A nanobody against an Actinomycetes PqqD family protein

The target, a PqqD family protein: MPVKPTAGVTAALLDDGRLELVSSTTGTRFRCDTVGAAMWIALRQHGGDVETAARTLAGAWESDPVNIRADLDVWVDELCDAGLVGATP

The starting nanobody: QVKLEESGGGLVQAGGSLRLSCAASGRTSSIRGMGWFRQTPGKERELVAAIIISNGNTHYADSVKGRFTISRDNAKSTVYLQMNSLKPEDTAVYYCAAKLKGEWNYYWGPGTQVTVSS

A model of the two together, with the target as the first chain:
């Protein structure tokens, strides 16, 4: 199932390359470094398809796609726990 | 702030089985993922298997699919790697690894040697 921002979540790429996600409904602010920013961008580029985003990142980082997929799953789990993303059929 | 301790390594003949255990202590409630990496001399550590703590989803390197199984014991903050049909190329130091909430760096155990003789 694709990963999508929950209602009211906006994203801003900061001047230093970090990403900030803000929920207007909960007031949650989630700031992540350049790795998290790249993961978010890859998810948005691929409609929230985690497998495709992981393969794209693995290619860009010249890294093991299985390792990148596991890392991305951990990060998505953190965003879900913070109420910033969800899976929608 | 998280300490990982592996056990279960040793010498085994090809075709045999071993079960590795990794016990976590410290800030275990912050662990979001755990897994096993392995390393041979002169090479980088490679992911063998990983498990996402909240949902139990697993990932495996192609070289071990169908032979190795990662699992966890929710009550003890322990993960296991069941290694079946072992081959000499599985010989390596196996490291337990954990990822904590809000951190990109892995926490590592000291490693346990697995040696598979032909």
């Amino acid at each position: 199932m694709p990963v999508k921002p929950t209602a009211g979540v906006t994203a801003a790429l900061l001047d230093d390359g970090r990403l900030e996600l803000v929920s207007s409904t909960t007031g949650t602010r989630f700031r992540c470094d350049t790795v998290g920013a790249a993961m978010w961008i890859a998810l948005r580029q691929h409609g929230g398809d985690v497998e495709t985003a992981a393969r794209t990142l693995a290619g860009a980082w010249e890294s093991d796609p299985v390792n990148i997929r596991a890392d991305l799953d951990v990060w998505v789990d953190e965003l879900c726990d913070a109420g910033l993303v969800g899976a929608t059929p | 702030q998280v300490k990982l301790e592996e056990s279960g390594g040793g010498l085994v003949q090809a075709g045999g089985s071993l079960r590795l255990s990794c016990a976590a202590s410290g800030r275990t409630s912050s662990i979001r993922g755990m897994g096993w990496f392995r390393q041979t001399p002169g090479k980088e550590r490679e992911l063998v298997a990983a498990i996402i703590i909240s949902n139990g989803n697993t990932h495996y390197a192609d070289s071990v699919k169908g032979r190795f199984t990662i699992s966890r014991d929710n009550a003890k903050s322990t993960v296991y790697l069941q290694m079946n049909s072992l081959k000499p190329e599985d010989t390596a130091v196996y490291y337990c690894a954990a990822k904590l909430k809000g951190e990109w760096n892995y926490y590592w155990g000291p490693g346990t040697q697995v040696t598979v003789s032909s």

The site centres on a target helix running from V66 to D81, where the nonpolar V66, A70 and V74 lie among the acidic D71, D73, D77, E78 and D81. All three CDRs meet this helix, and CDR3 also reaches a neighbouring patch around target D33, V35 and M39. Numbering is sequential along each chain, not by an antibody scheme.

The structures and binding effects here are all computed predictions, with nothing measured. Each mutant is made from, and compared with, the best design so far, called the working design.

1. I52P, K99S and Y106S together score far below the working design. In CDR2, I52 lies against target D73, V74 and D77, while in CDR3, K99 forms a salt bridge with target D71 and Y106 hydrogen-bonds to target N67 and D71. The mutant cannot be placed reliably. Serines are probably too short for those bonds, and proline may distort CDR2.

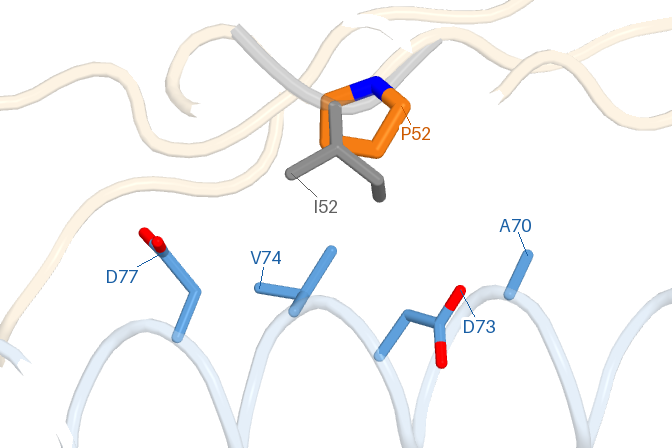
I52P laid onto the earlier pose, with the old side chain gray, the new one orange, and target A70, D73, V74 and D77 blue. Here and below, any dashes link polar atoms that lie close in one sampled model; the text follows the consensus of the predictions, so the two can differ.

2. S54K, G102Y and W104F score far below the working design. S54 in CDR2 hydrogen-bonds to target D77, the G102 backbone bonds to target E78, and W104 covers the target's V35 and M39 patch while bonding to D33. No dependable pose emerges. Phenylalanine lacks tryptophan's breadth and ring NH, a plausible cost, though the edits cannot be separated.

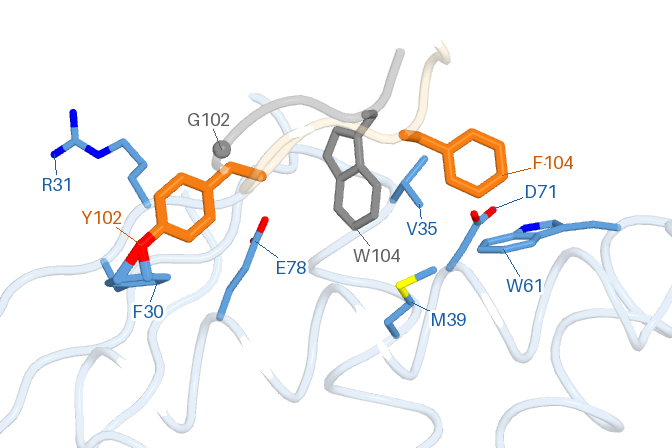
W104F and G102Y with target F30, R31, V35, M39, W61, D71 and E78.

3. With I52V and K99H, the mutant scores far below the working design, and its placement is uncertain. Valine trims a methyl group from a helix contact. Histidine, shorter than lysine and mostly neutral, would probably give up the salt bridge to target D71.

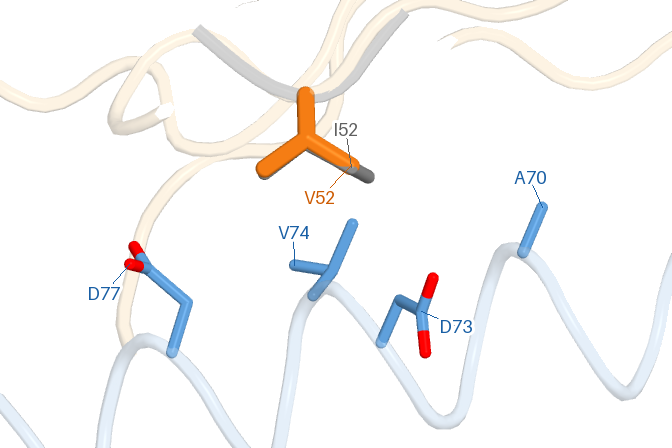
I52V laid onto the earlier pose, beside target A70, D73, V74 and D77.

4. The CDR2 pair A50L and H59Q scores far below the working design. A50 only grazes target A70, while H59 rests on target R69 and A70 and hydrogen-bonds to D73. Leucine may crowd the helix, or glutamine may pack less well than the ring, but there is no trustworthy model to decide.

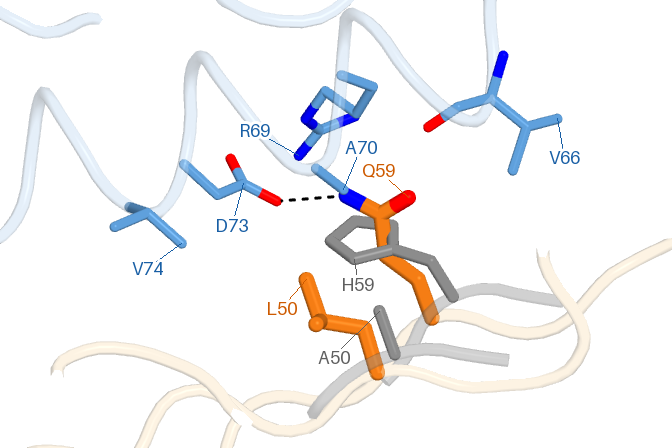
H59Q and A50L with target V66, R69, A70, D73 and V74.

5. Combining I52V with G102D scores far below the working design, leaving the binding mode unresolved. Besides shortening residue 52, this puts a carboxylate where the binder's backbone bonds to target E78, so charge repulsion is a reasonable suspect.

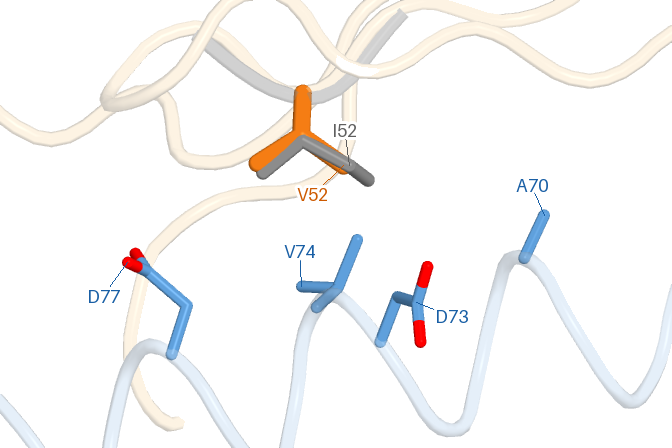
I52V superimposed on the earlier pose, with target A70, D73, V74 and D77.

6. H59L with G102R scores above the working design, and both edits are carried forward. L59 gives up histidine's hydrogen bond to target D73 but keeps the packing on R69 and A70 and adds V66. R102 retains the backbone bond to target E78, lies against target F30 and hydrogen-bonds to the backbone of target R31. The gain could come from wider nonpolar contact, the new hold on the target's strand, or both.

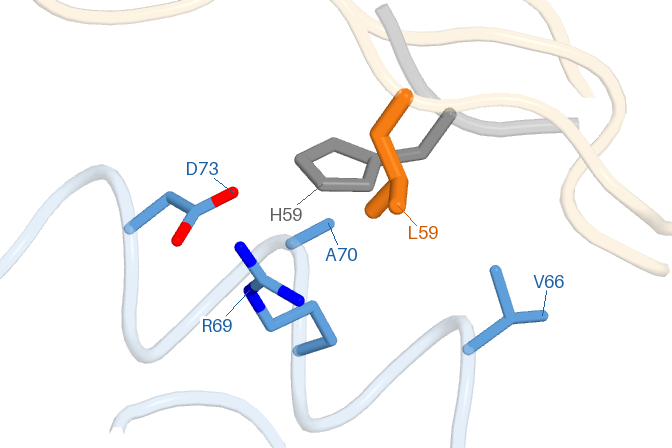
H59L with target V66, R69, A70 and D73.

7. I52N alone scores far below the working design, with no convincing pose. Asparagine is close to isoleucine in size but polar, which suggests that the contact with target D73, V74 and D77 depends on a hydrophobic side chain despite the surrounding acids.

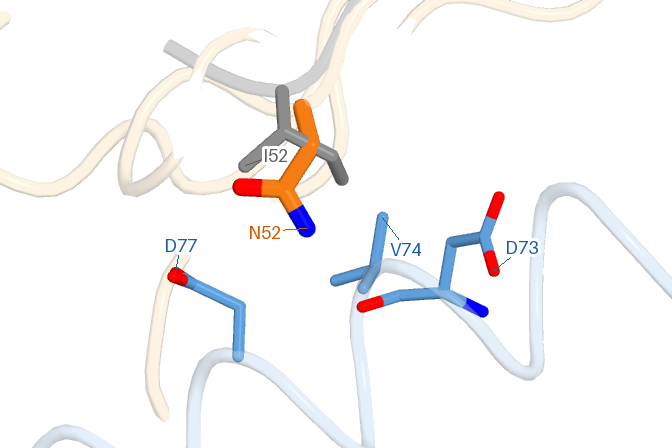
I52N laid onto the earlier pose, near target D73, V74 and D77.

8. L59H and R102W score far below the working design, and the complex cannot be modelled with confidence. The edits remove the leucine touching target V66 and the arginine reaching target F30 and R31. Since histidine merely restores the starting residue, suspicion falls on tryptophan, which may be too bulky and rigid here.

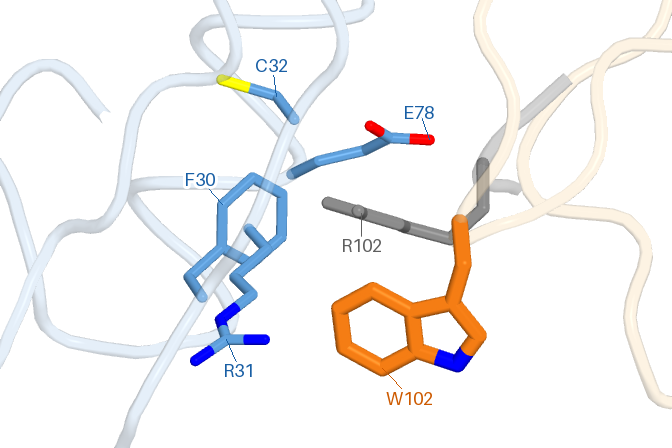
R102W with target F30, R31, C32 and E78.

9. G33Q, in CDR1, scores above the working design and is kept. Glycine scarcely reaches target V74, whereas glutamine packs against A70 and V74 and hydrogen-bonds to the A70 backbone, apparently filling a gap. Elsewhere, binder R32 gains a salt bridge to target E78, and binder Y106 loses its bond to target D71.

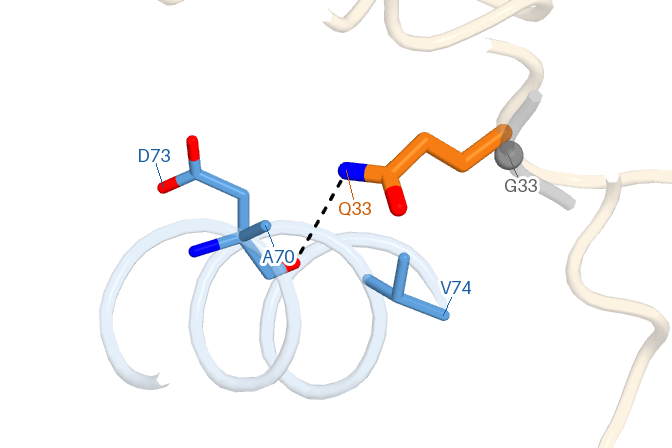
G33Q with target A70, D73 and V74.

10. Q33A plus S54G scores far below the working design. There is no reliable pose, but alanine cannot make glutamine's bond to the target A70 backbone, and glycine has no hydroxyl for target D77. Either loss could matter.

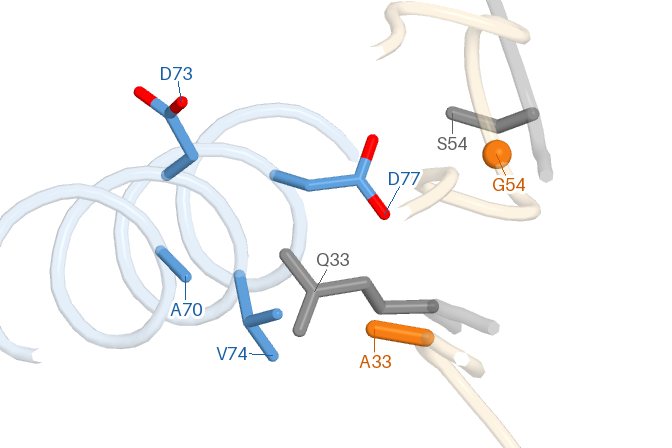
Q33A and S54G with target A70, D73, V74 and D77.

11. The mutant carrying R32N and K101G scores far below the working design and has no clear placement. Binder R32 lies on target V74 and forms salt bridges with D77, E78 and D81, while K101 by now only brushes target E78. Losing the arginine's charge and reach seems the likelier cause, although glycine could also loosen CDR3.

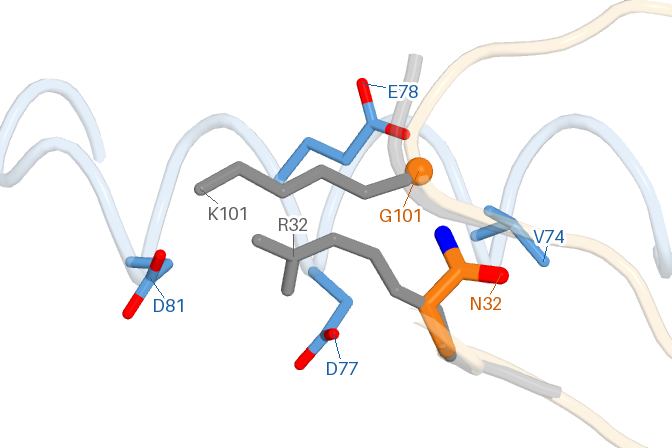
R32N and K101G laid onto the earlier pose, with target V74, D77, E78 and D81.

12. Together, I52Y and L100G score far below the working design, without a credible pose. Tyrosine may be too large for the space I52 occupies against target D73, V74 and D77. L100 makes only glancing contact with target E78, so any cost there may come through the shape of CDR3.

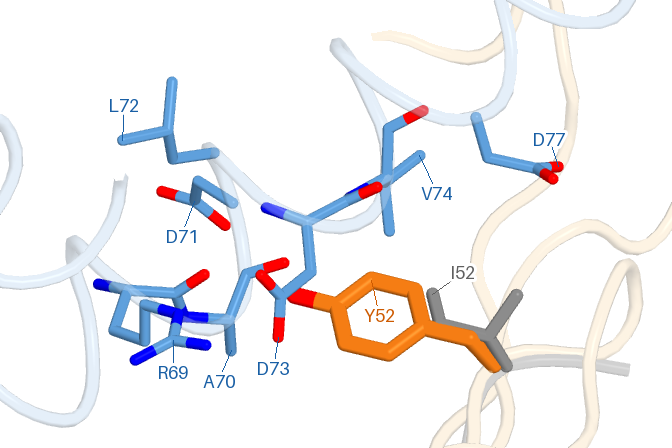
I52Y laid onto the earlier pose, beside target R69 through V74 and D77.

13. R32S, I52V and S54K score far below the working design. All three original residues touch target D77, and where their replacements sit is uncertain. Serine cannot reproduce the salt bridges of binder R32, and the added lysine does not rescue the combination.

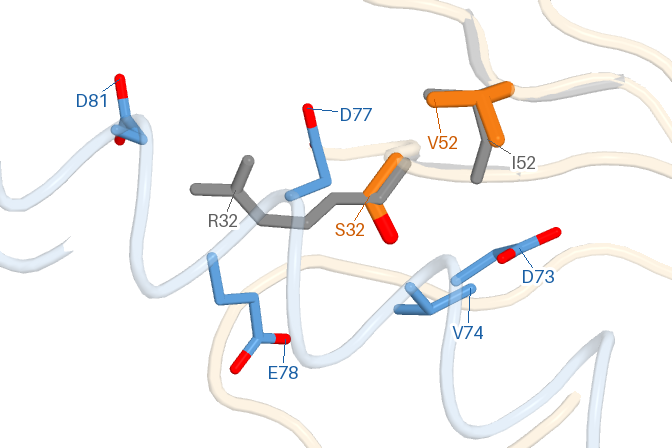
R32S and I52V laid onto the earlier pose, with target D73, V74, D77, E78 and D81.

14. T28I scores about level with the working design and is not adopted. Neither threonine nor isoleucine at this CDR1 position makes a lasting contact with the target, which fits the result.

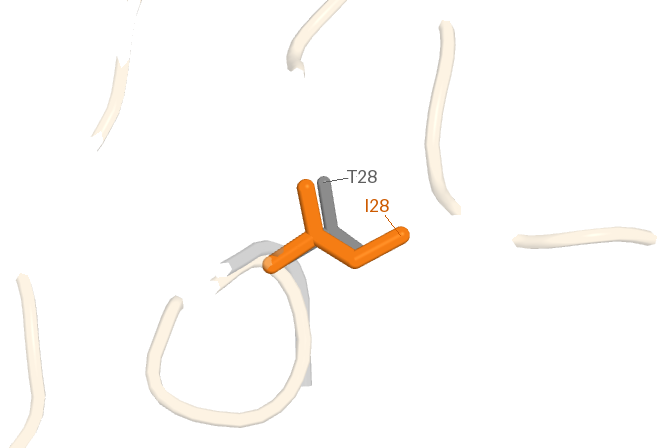
T28I, with no target residue close enough to draw.

15. T28I, S54R and N57L score above the working design, and all three are carried forward. R54 turns serine's hydrogen bond with target D77 into a salt bridge. L57 leans on target D73, where asparagine had no consistent contact. I28 still makes no regular contact and is neutral alone, so the CDR2 edits probably supply the gain, in unknown shares.

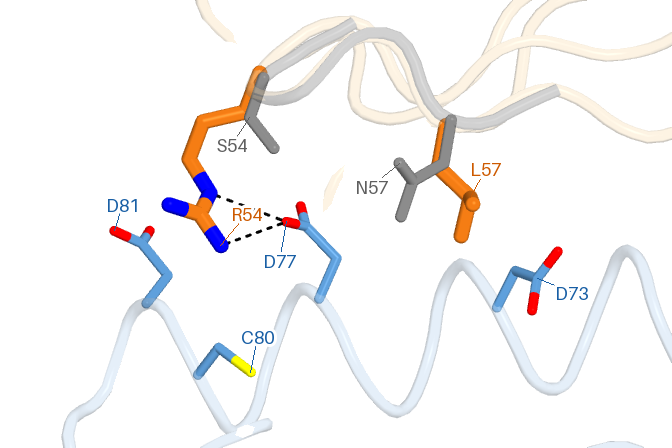
S54R and N57L with target D73, D77, C80 and D81.

16. I52V by itself scores about the same as the working design, so isoleucine stays. Valine keeps target D73 and D77 but loses V74. Binder R54 gains packing on target D77 and D81, perhaps compensating, while binder R32 loses its salt bridge to target E78. This tolerance points toward the accompanying edits in mutants 3, 5 and 13, although their backgrounds differ.

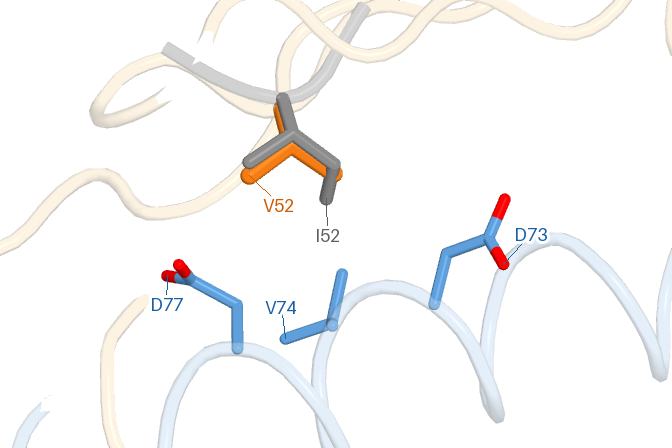
I52V with target D73, V74 and D77.

The best design is mutant 15, which carries T28I, G33Q, S54R, N57L, H59L and G102R and scores far above the starting nanobody.

Its sequence: QVKLEESGGGLVQAGGSLRLSCAASGRISSIRQMGWFRQTPGKERELVAAIIIRNGLTLYADSVKGRFTISRDNAKSTVYLQMNSLKPEDTAVYYCAAKLKREWNYYWGPGTQVTVSS

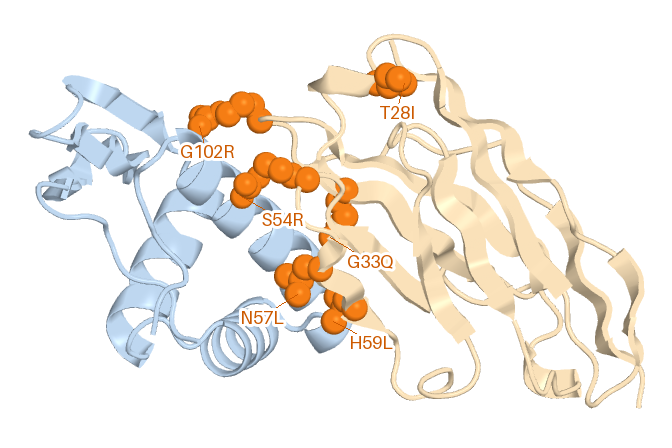
The final complex, with the target pale blue, the binder pale orange, and side chains that differ from the start as orange spheres.

The predictions favor a binder that covers the nonpolar face of the target helix and meets its acids with long, positive side chains. Binder R32 pairs with target D77, E78 and D81, R54 with target D77, and K99 with target D71. Packing is best served by isoleucine or valine at binder position 52, leucines at 57 and 59, and a glutamine at 33 that reaches the target A70 backbone. Beside the helix, the favored design sets R102 against target F30 and R31, and W104 against target D33, V35, M39 and W75.

The clearest thing to avoid is polar asparagine at binder position 52. The predictions also disfavor removing the charges at binder 32 and 99, shrinking 33 or 104, enlarging 50, putting proline or tyrosine at 52, and placing an acidic or aromatic residue at 102, though each of these cautions rests on edits made in combination.